Scientist: The target is large ribosomal subunit protein uL5c from Chlorokybus atmophyticus: MVQRLKAIYLEKAAPRLREMFEYKNVHQIPRIEKIIINCGLGEASQNAKSLDSAMKELSIIAGQKGVITRAKKAIANFKLRKDMPVGISITLRGNSMYAFLDRLINLALPRIKDFQGVSSKGFDGHGNYNLGLKEQLMFPEINFDQIDQIRGMDISIVTTCNTDSEGFYLLETLGMPFKEKFTKN

The starting design is a 93-residue minibinder: RPYEKLEAKVDAEKLREYLRKEFGVEIYENGSIGVFADRNGEEIQALQIDVDDDGVVYFDVPPGTVIEEEEIEEIYKEKLKVVKRFVKEEENQ

In silico complex, binder last:
């Protein structure tokens, strides 16, 4: 079964991009490669229960277990030891990637207080987009009464685009609610 | 080291069930596949395998892992062989 947003990519986004950018063949048409979700747990004061709670919340949101990111080196000034947990990362591809993006755009982002759209300045110069969410509560899967603390996450949308213009129109056509039309900085 | 994706147009559910029988494999609720290695008695995810709707198989290494690169490469090569075996078996049916 094809996820709803993948269907929109195939029916609307890919044709629009091909026409706008005049690609020579179908392999040049940009697509979303993967989405990476990262949650930092702080450098100095993580405990096992906070880590466990964050893991459970992110795993529910993503539908897969997160992977603990660990320090490669001890950093004395931050009281950080080698192999100490520093965050949680999740990589989403394929159908689960589109399912997550669909929930982000249509369920999570609209719940942001006084939401006016996302900035087009989150692009990295190569068509990849980064978005920060301040609260996990934006996702309806997370029950306010059962959280231990408010946590944010960084969402990285990795694309096969070569330019931010391509990335912008790819995401806009999929429903990303940008505040403004794409402009070069 | 970039790991090779496999463009084999496989049936994702059949591949997941084929891989479920392999050592150290867990299939997540969203269909993603975790491959685990042991480190001092703890199971740590060393590799992630995904199959998209087009039947393309992706291999990803989780960032920030404590599993050594050489061991991850061995796990990747082993699982790649299993996936290729599945593909050939499906082509012969």
């Amino acid at each position: 079964m094809v996820q709803r947003l993948k269907a929109i990519y195939l029916e609307k986004a890919a044709p629009r991009l091909r026409e706008m950018f005049e690609y020579k063949n179908v392999h040049q048409i940009p697509r979303i490669e993967k989405i990476i979700i990262n949650c930092g747990l702080g450098e100095a004061s993580q405990n096992a229960k906070s880590l466990d709670s964050a893991m459970k919340e992110l795993s529910i949101i993503a539908g897969q277990k997160g992977v603990i990111t660990r320090a490669k080196k001890a950093i004395a000034n931050f009281k950080l030891r080698k192999d100490m947990p520093v965050g949680i990362s999740i990589t989403l591809r394929g159908n689960s990637m589109y399912a997550f993006l669909d929930r982000l755009i249509n369920l999570a982002l609209p719940r942001i207080k006084d939401f006016q759209g996302v900035s087009s300045k989150g692009f990295d110069g190569h068509g990849n987009y980064n978005l920060g969410l301040k609260e996990q509560l934006m996702f309806p899967e997370i029950n306010f009464d059962q959280i231990d603390q408010i946590r944010g996450m960084d969402i990285s949308i990795v694309t096969t685009c070569n330019t931010d213009s391509e990335g912008f129109y790819l995401l806009e056509t999929l429903g990303m609610p940008f505040k403004e039309k794409f402009t070069k900085n | 080291r970039p790991y090779e994706k496999l463009e084999a147009k496989v049936d994702a559910e059949k591949l997941r069930e084929y891989l479920r029988k392999e050592f150290g494999v867990e299939i997540y609720e969203n269909g993603s596949i975790g491959v685990f290695a042991d480190r001092n008695g703890e199971e740590i995810q060393a590799l992630q395998i995904d199959v998209d709707d087009d039947g393309v198989v992706y291999f990803d290494v989780p960032p920030g892992t404590v599993i050594e690169e050489e061991e991850i490469e061995e796990i990747y090569k082993e699982k790649l062989k299993v996936v290729k075996r599945f593909v050939k078996e499906e082509e012969n049916q």

How does it sit?

Colleague: Its strands and loops lie against the target. Binder Y28, E29 and N30 meet the target's G63–K65 loop, while binder R39, E42 and D60 form salt bridges with target D83, R70 and R93, respectively. All structures and outcomes here are computed predictions, not measurements.

Scientist: The first step combines R39->E, at the strand position paired with target D83, and E43->Y, at one with no lasting contact. Is binding tightened or loosened?

Colleague: Loosened, by the look of the prediction. Neither new residue holds the target, and the bridge to D83 disappears. An acid probably suits that aspartate poorly, though the two replacements aren't separated. The starting design remains the parent, the one we build on.

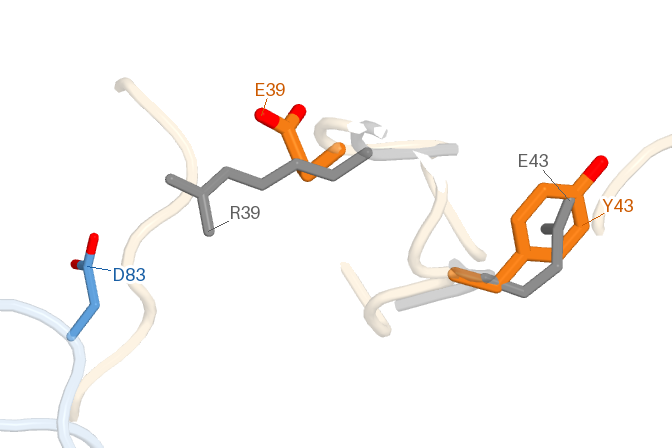
R39->E and E43->Y with target D83; old side chains are gray, new ones orange and target residues blue. Dashes in these pictures mark polar contacts in a single prediction; the text follows the consensus of the predictions, so the two can differ.

Scientist: Binder Y28, on the first strand, rests against target Q64 and K65. Is the Y28->D variant a poorer binder than the parent?

Colleague: Yes, it is predicted to be far poorer, and it can't be placed reliably. Aspartate probably lacks the broad surface the ring offers those side chains, even if its charge could suit lysine.

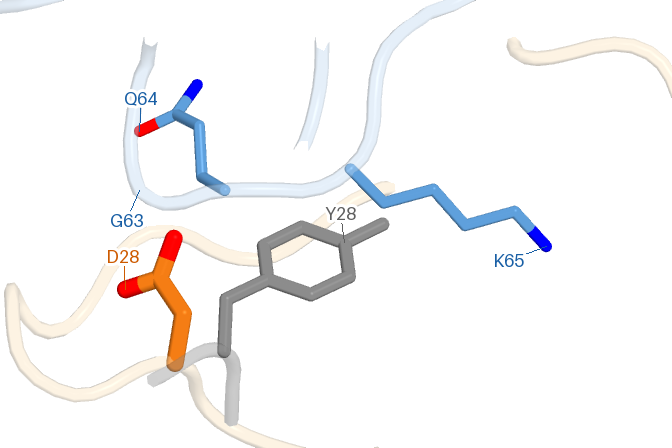
Y28->D with target G63, Q64 and K65.

Scientist: Binder Q45, on the third strand, lies against target V67. In what direction, if any, would Q45->F move binding?

Colleague: Sharply downward, in the model. Phenylalanine still meets V67, but the salt bridges to target K65 and D83 go, as does binder E29's backbone hydrogen bond to target G63. The rigid ring may shift how the binder sits.

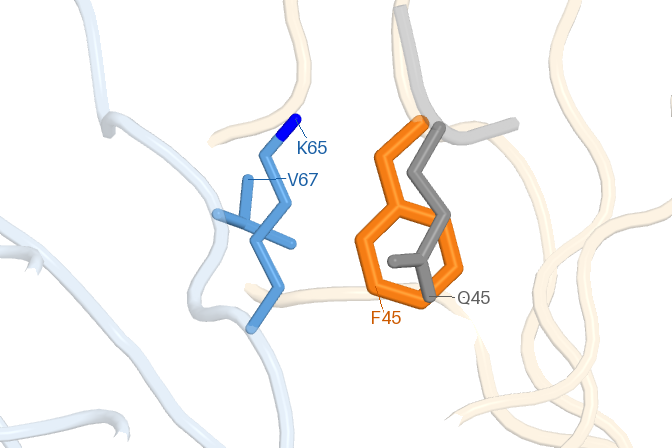
Q45->F with target K65 and V67.

Scientist: Binder S32, on the second strand, only grazes target Q64. Does binding rise after S32->T?

Colleague: No, predicted binding falls steeply. Threonine presses against Q64 and hydrogen-bonds to it, but binder Q48 loses its own bond to Q64, and E29 loses its bond to target G63. The added methyl group may crowd an existing network.

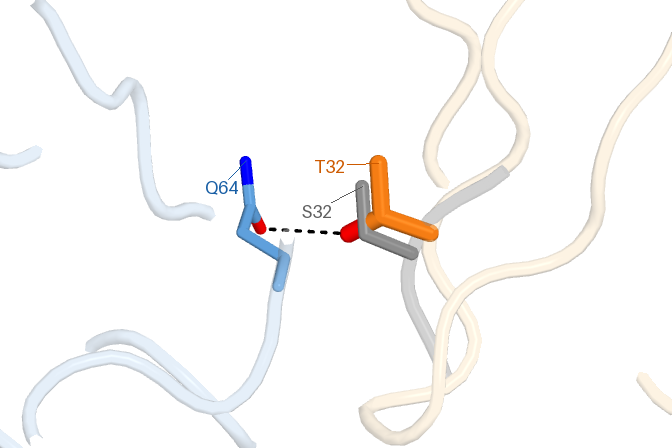
S32->T with target Q64.

Scientist: Neither L19, in the binder's first helix, nor F36, on its second strand, keeps contact with the target. What verdict would you give L19->M with F36->Y?

Colleague: Very unfavourable; computed binding drops a long way. Y36 just brushes target K65, while backbone hydrogen bonds to target G63 and R70 are lost. Altered packing within the binder could be responsible, but neither replacement can be singled out.

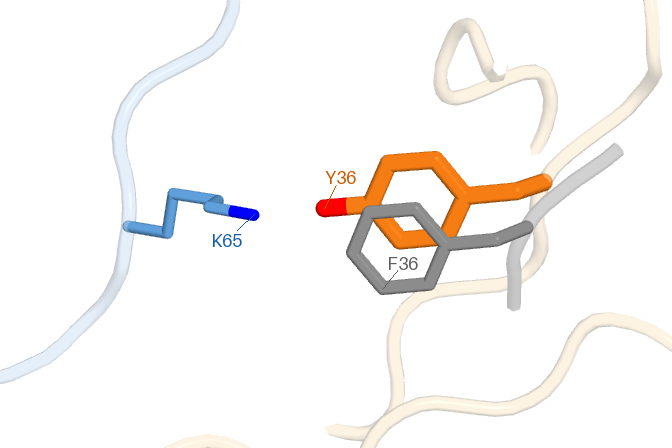
F36->Y with target K65.

Scientist: Take Y28->E, N30->D and V66->E together. Y28 touches target Q64 and K65; among the binder's loops, N30 hydrogen-bonds to target A62, G63 and Q64, and V66 leans on target R70 and D83. Is binding tightened or loosened?

Colleague: Greatly loosened, by prediction, with no dependable bound arrangement. These acids remove a ring, an amide hydrogen-bond donor and a nonpolar contact at once, and any of those losses could matter.

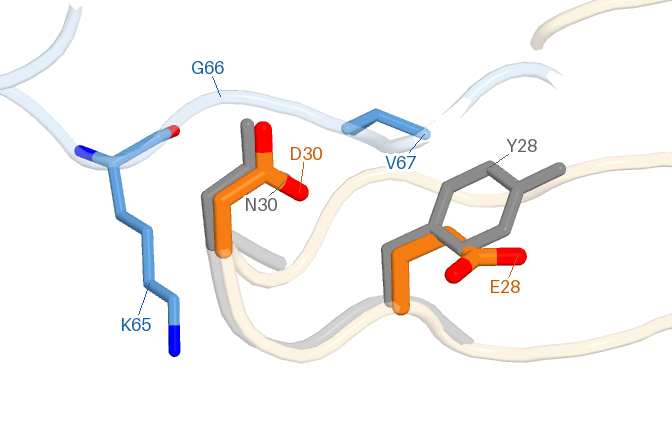
N30->D and Y28->E with target K65, G66 and V67, the old binder overlaid on the new pose.

Scientist: Binder E42, on the third strand, pairs with target R70. Is the E42->Q variant a poorer binder than the parent?

Colleague: Yes, far poorer in the model, which finds no convincing placement. Glutamine keeps roughly the same shape without the charge, so the salt bridge appears to be an anchor.

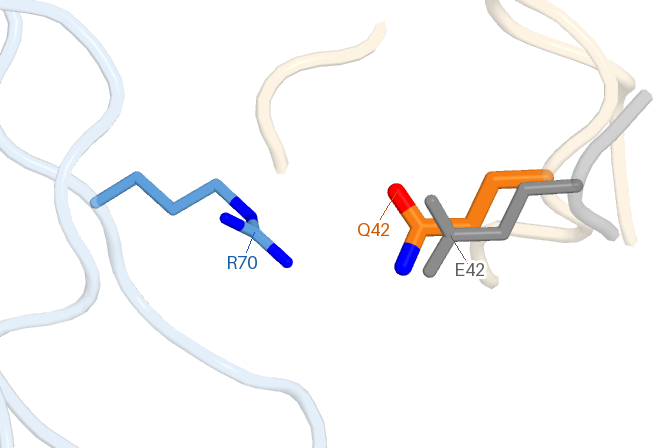
E42->Q with target R70.

Scientist: Binder loop residue T65 lightly touches target K72. Which way, if any, would T65->A move binding?

Colleague: Far downward, as computed. Alanine still skims K72, but the bridges to target K65 and D83 vanish, along with binder P63's contact with target S89. The local contact doesn't explain this; perhaps branched threonine helps shape the loop.

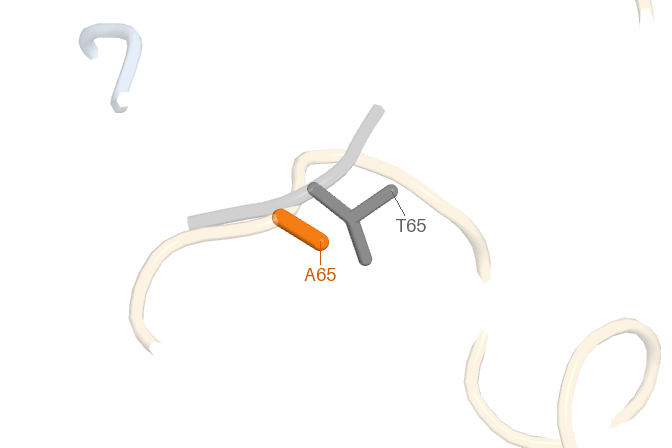
T65->A, with no target residue near enough to be drawn.

Scientist: Does binding rise after G34->A, Q45->K and T65->A together? Binder strand residue G34 has no regular target partner, while Q45 meets target V67 and T65 grazes target K72.

Colleague: No, it is predicted to fall heavily, and the binder's position becomes uncertain. T65->A is damaging alone, so this says little about the other two. The parent is still the starting design.

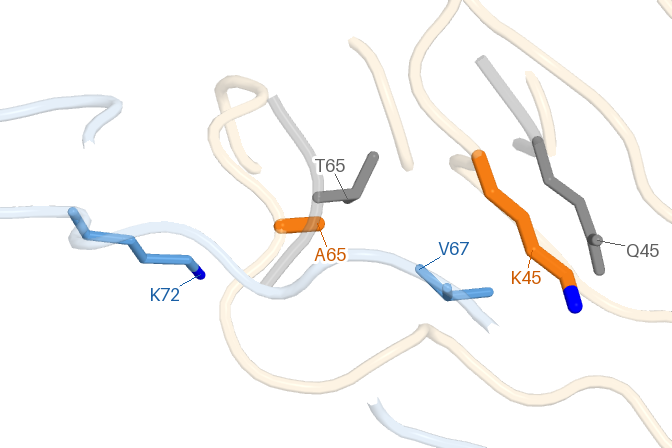
Q45->K and T65->A with target V67 and K72.

Scientist: What is your verdict on P2->D, R39->Y and V87->I? Binder R39 bridges to target D83; loop residue P2 and helix residue V87 have no persistent target contact.

Colleague: Mildly favourable; predicted binding goes up slightly, and this becomes the parent. Y39 both hydrogen-bonds to D83 and lies against it, and binder T65 gains a backbone hydrogen bond to target K72. D2 and I87 make no stable contact here, so tyrosine is a plausible contributor, though it isn't isolated.

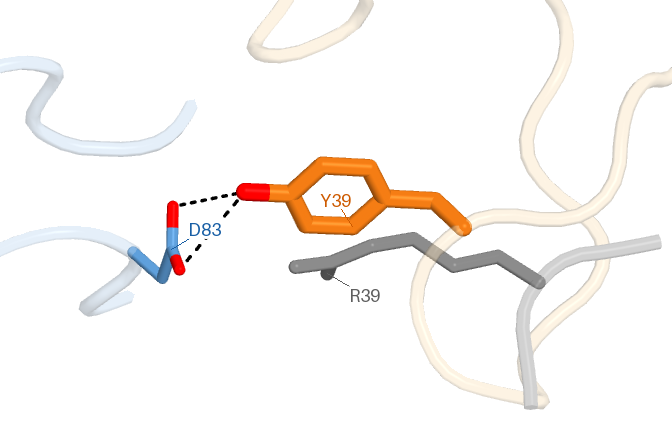
R39->Y with target D83.

Scientist: Binder loop residue K5 sits near target R31, positive beside positive. With K5->R, is binding tightened or loosened?

Colleague: Tightened, by the look of the model, so R5 joins the parent. The like charges stay close, and the bridge to target K65 and the bond to target K72 drop out. The contacts don't account for the gain.

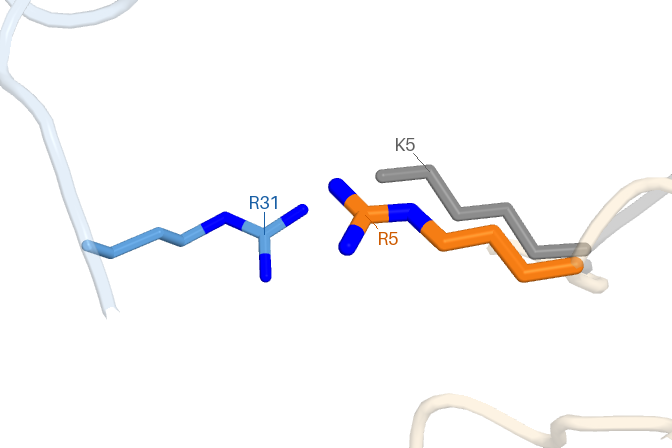
K5->R with target R31.

Scientist: Binder S32 grazes target Q64, strand residue I44 grazes target R70, and helix residue K79 holds nothing on the target. Is the variant with S32->A, I44->V and K79->Y a poorer binder than the parent?

Colleague: No, it is predicted to be about equivalent, and the parent stays. A32 still brushes Q64, while V44 and Y79 have no lasting contact. Target K34 trades a salt bridge with binder D2, present in this parent, for one with binder D60, so the changes may cancel.

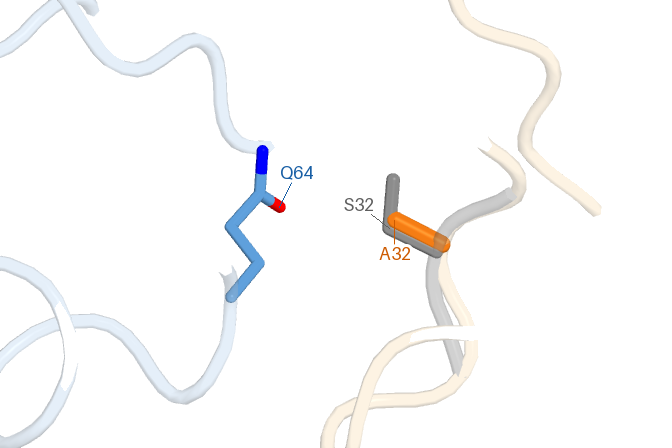
S32->A with target Q64.

Scientist: Where would D2->R, Y28->W and S32->T move binding? D2 has that bridge to target K34, Y28 rests on target Q64 and K65, and S32 skims Q64.

Colleague: Strongly downward, in the prediction. R2 loses the bridge, W28 keeps tyrosine's partners, and T32 again bonds to Q64. Binder E29 and N30 lose hydrogen bonds to the target backbone at A62 and G63. S32->T hurts alone and may be enough to explain this.

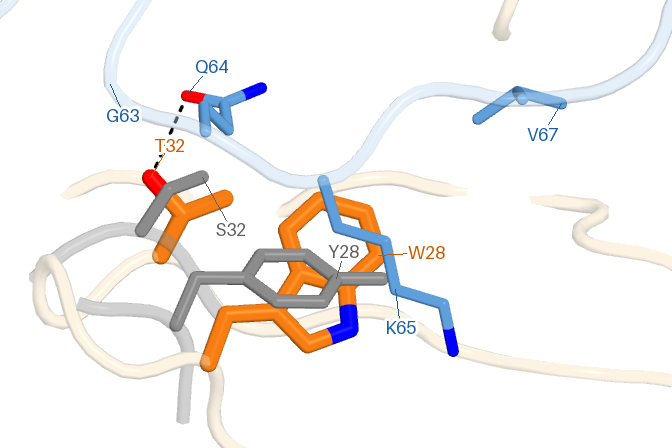
Y28->W and S32->T with target G63, Q64, K65 and V67.

Scientist: Does binding rise after R20->K with S32->A? Binder R20, in the first helix, has no settled target contact, and S32 just reaches target Q64.

Colleague: Yes, modelled binding rises slightly, and both are kept. K20 doesn't engage the target and A32 only brushes Q64, so the contacts offer no clear reason. Alanine at least seems to fit where threonine doesn't.

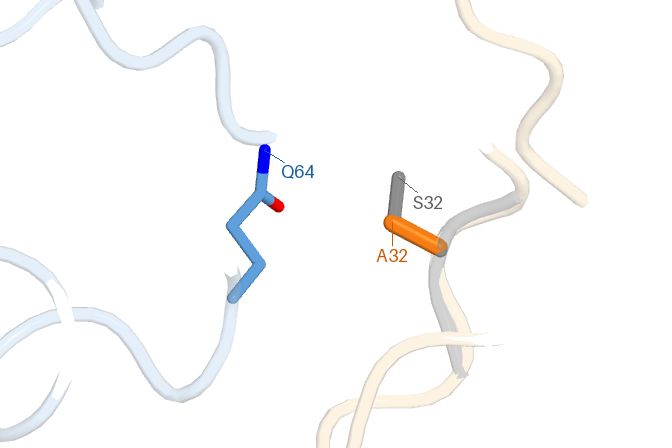
S32->A beside target Q64.

Scientist: Which design is best overall?

Colleague: That one, carrying P2->D, K5->R, R20->K, S32->A, R39->Y and V87->I. It is predicted to bind far better than the start, with a confidently modelled interface: RDYERLEAKVDAEKLREYLKKEFGVEIYENGAIGVFADYNGEEIQALQIDVDDDGVVYFDVPPGTVIEEEEIEEIYKEKLKVVKRFIKEEENQ

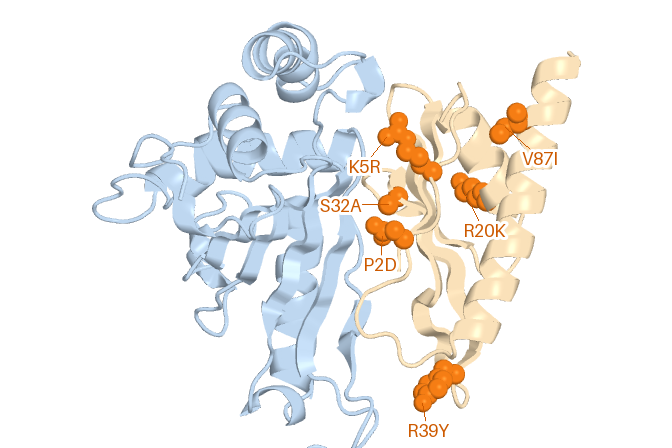
The final complex, with the target pale blue, the binder pale orange and side chains that differ from the start as orange spheres.

Scientist: So what does this target want from a binder?

Colleague: The predictions favor a close fit around target A62–K65: tyrosine at binder position 28, hydrogen-bonding amides at 30 and 48, and a small serine or alanine at 32. Binder E29's backbone bond to target G63 seems worth protecting, since several poorer variants lose it.

They also favor acids facing the target's basic residues. Binder E42 against target R70 has the clearest support, while the final model also pairs binder D60 with R93, D2 with K34 and R93, and D53 and D54 with K6. Tyrosine at binder 39 appears to suit target D83, and arginine is preferred to lysine at 5. Keep Q45 against target V67, and threonine at 65.

They argue against aspartate at 28, threonine at 32, phenylalanine at 45, neutralizing 42 and, less certainly, an acid at 39. A new local contact is a poor bargain when it unsettles the bonds around it.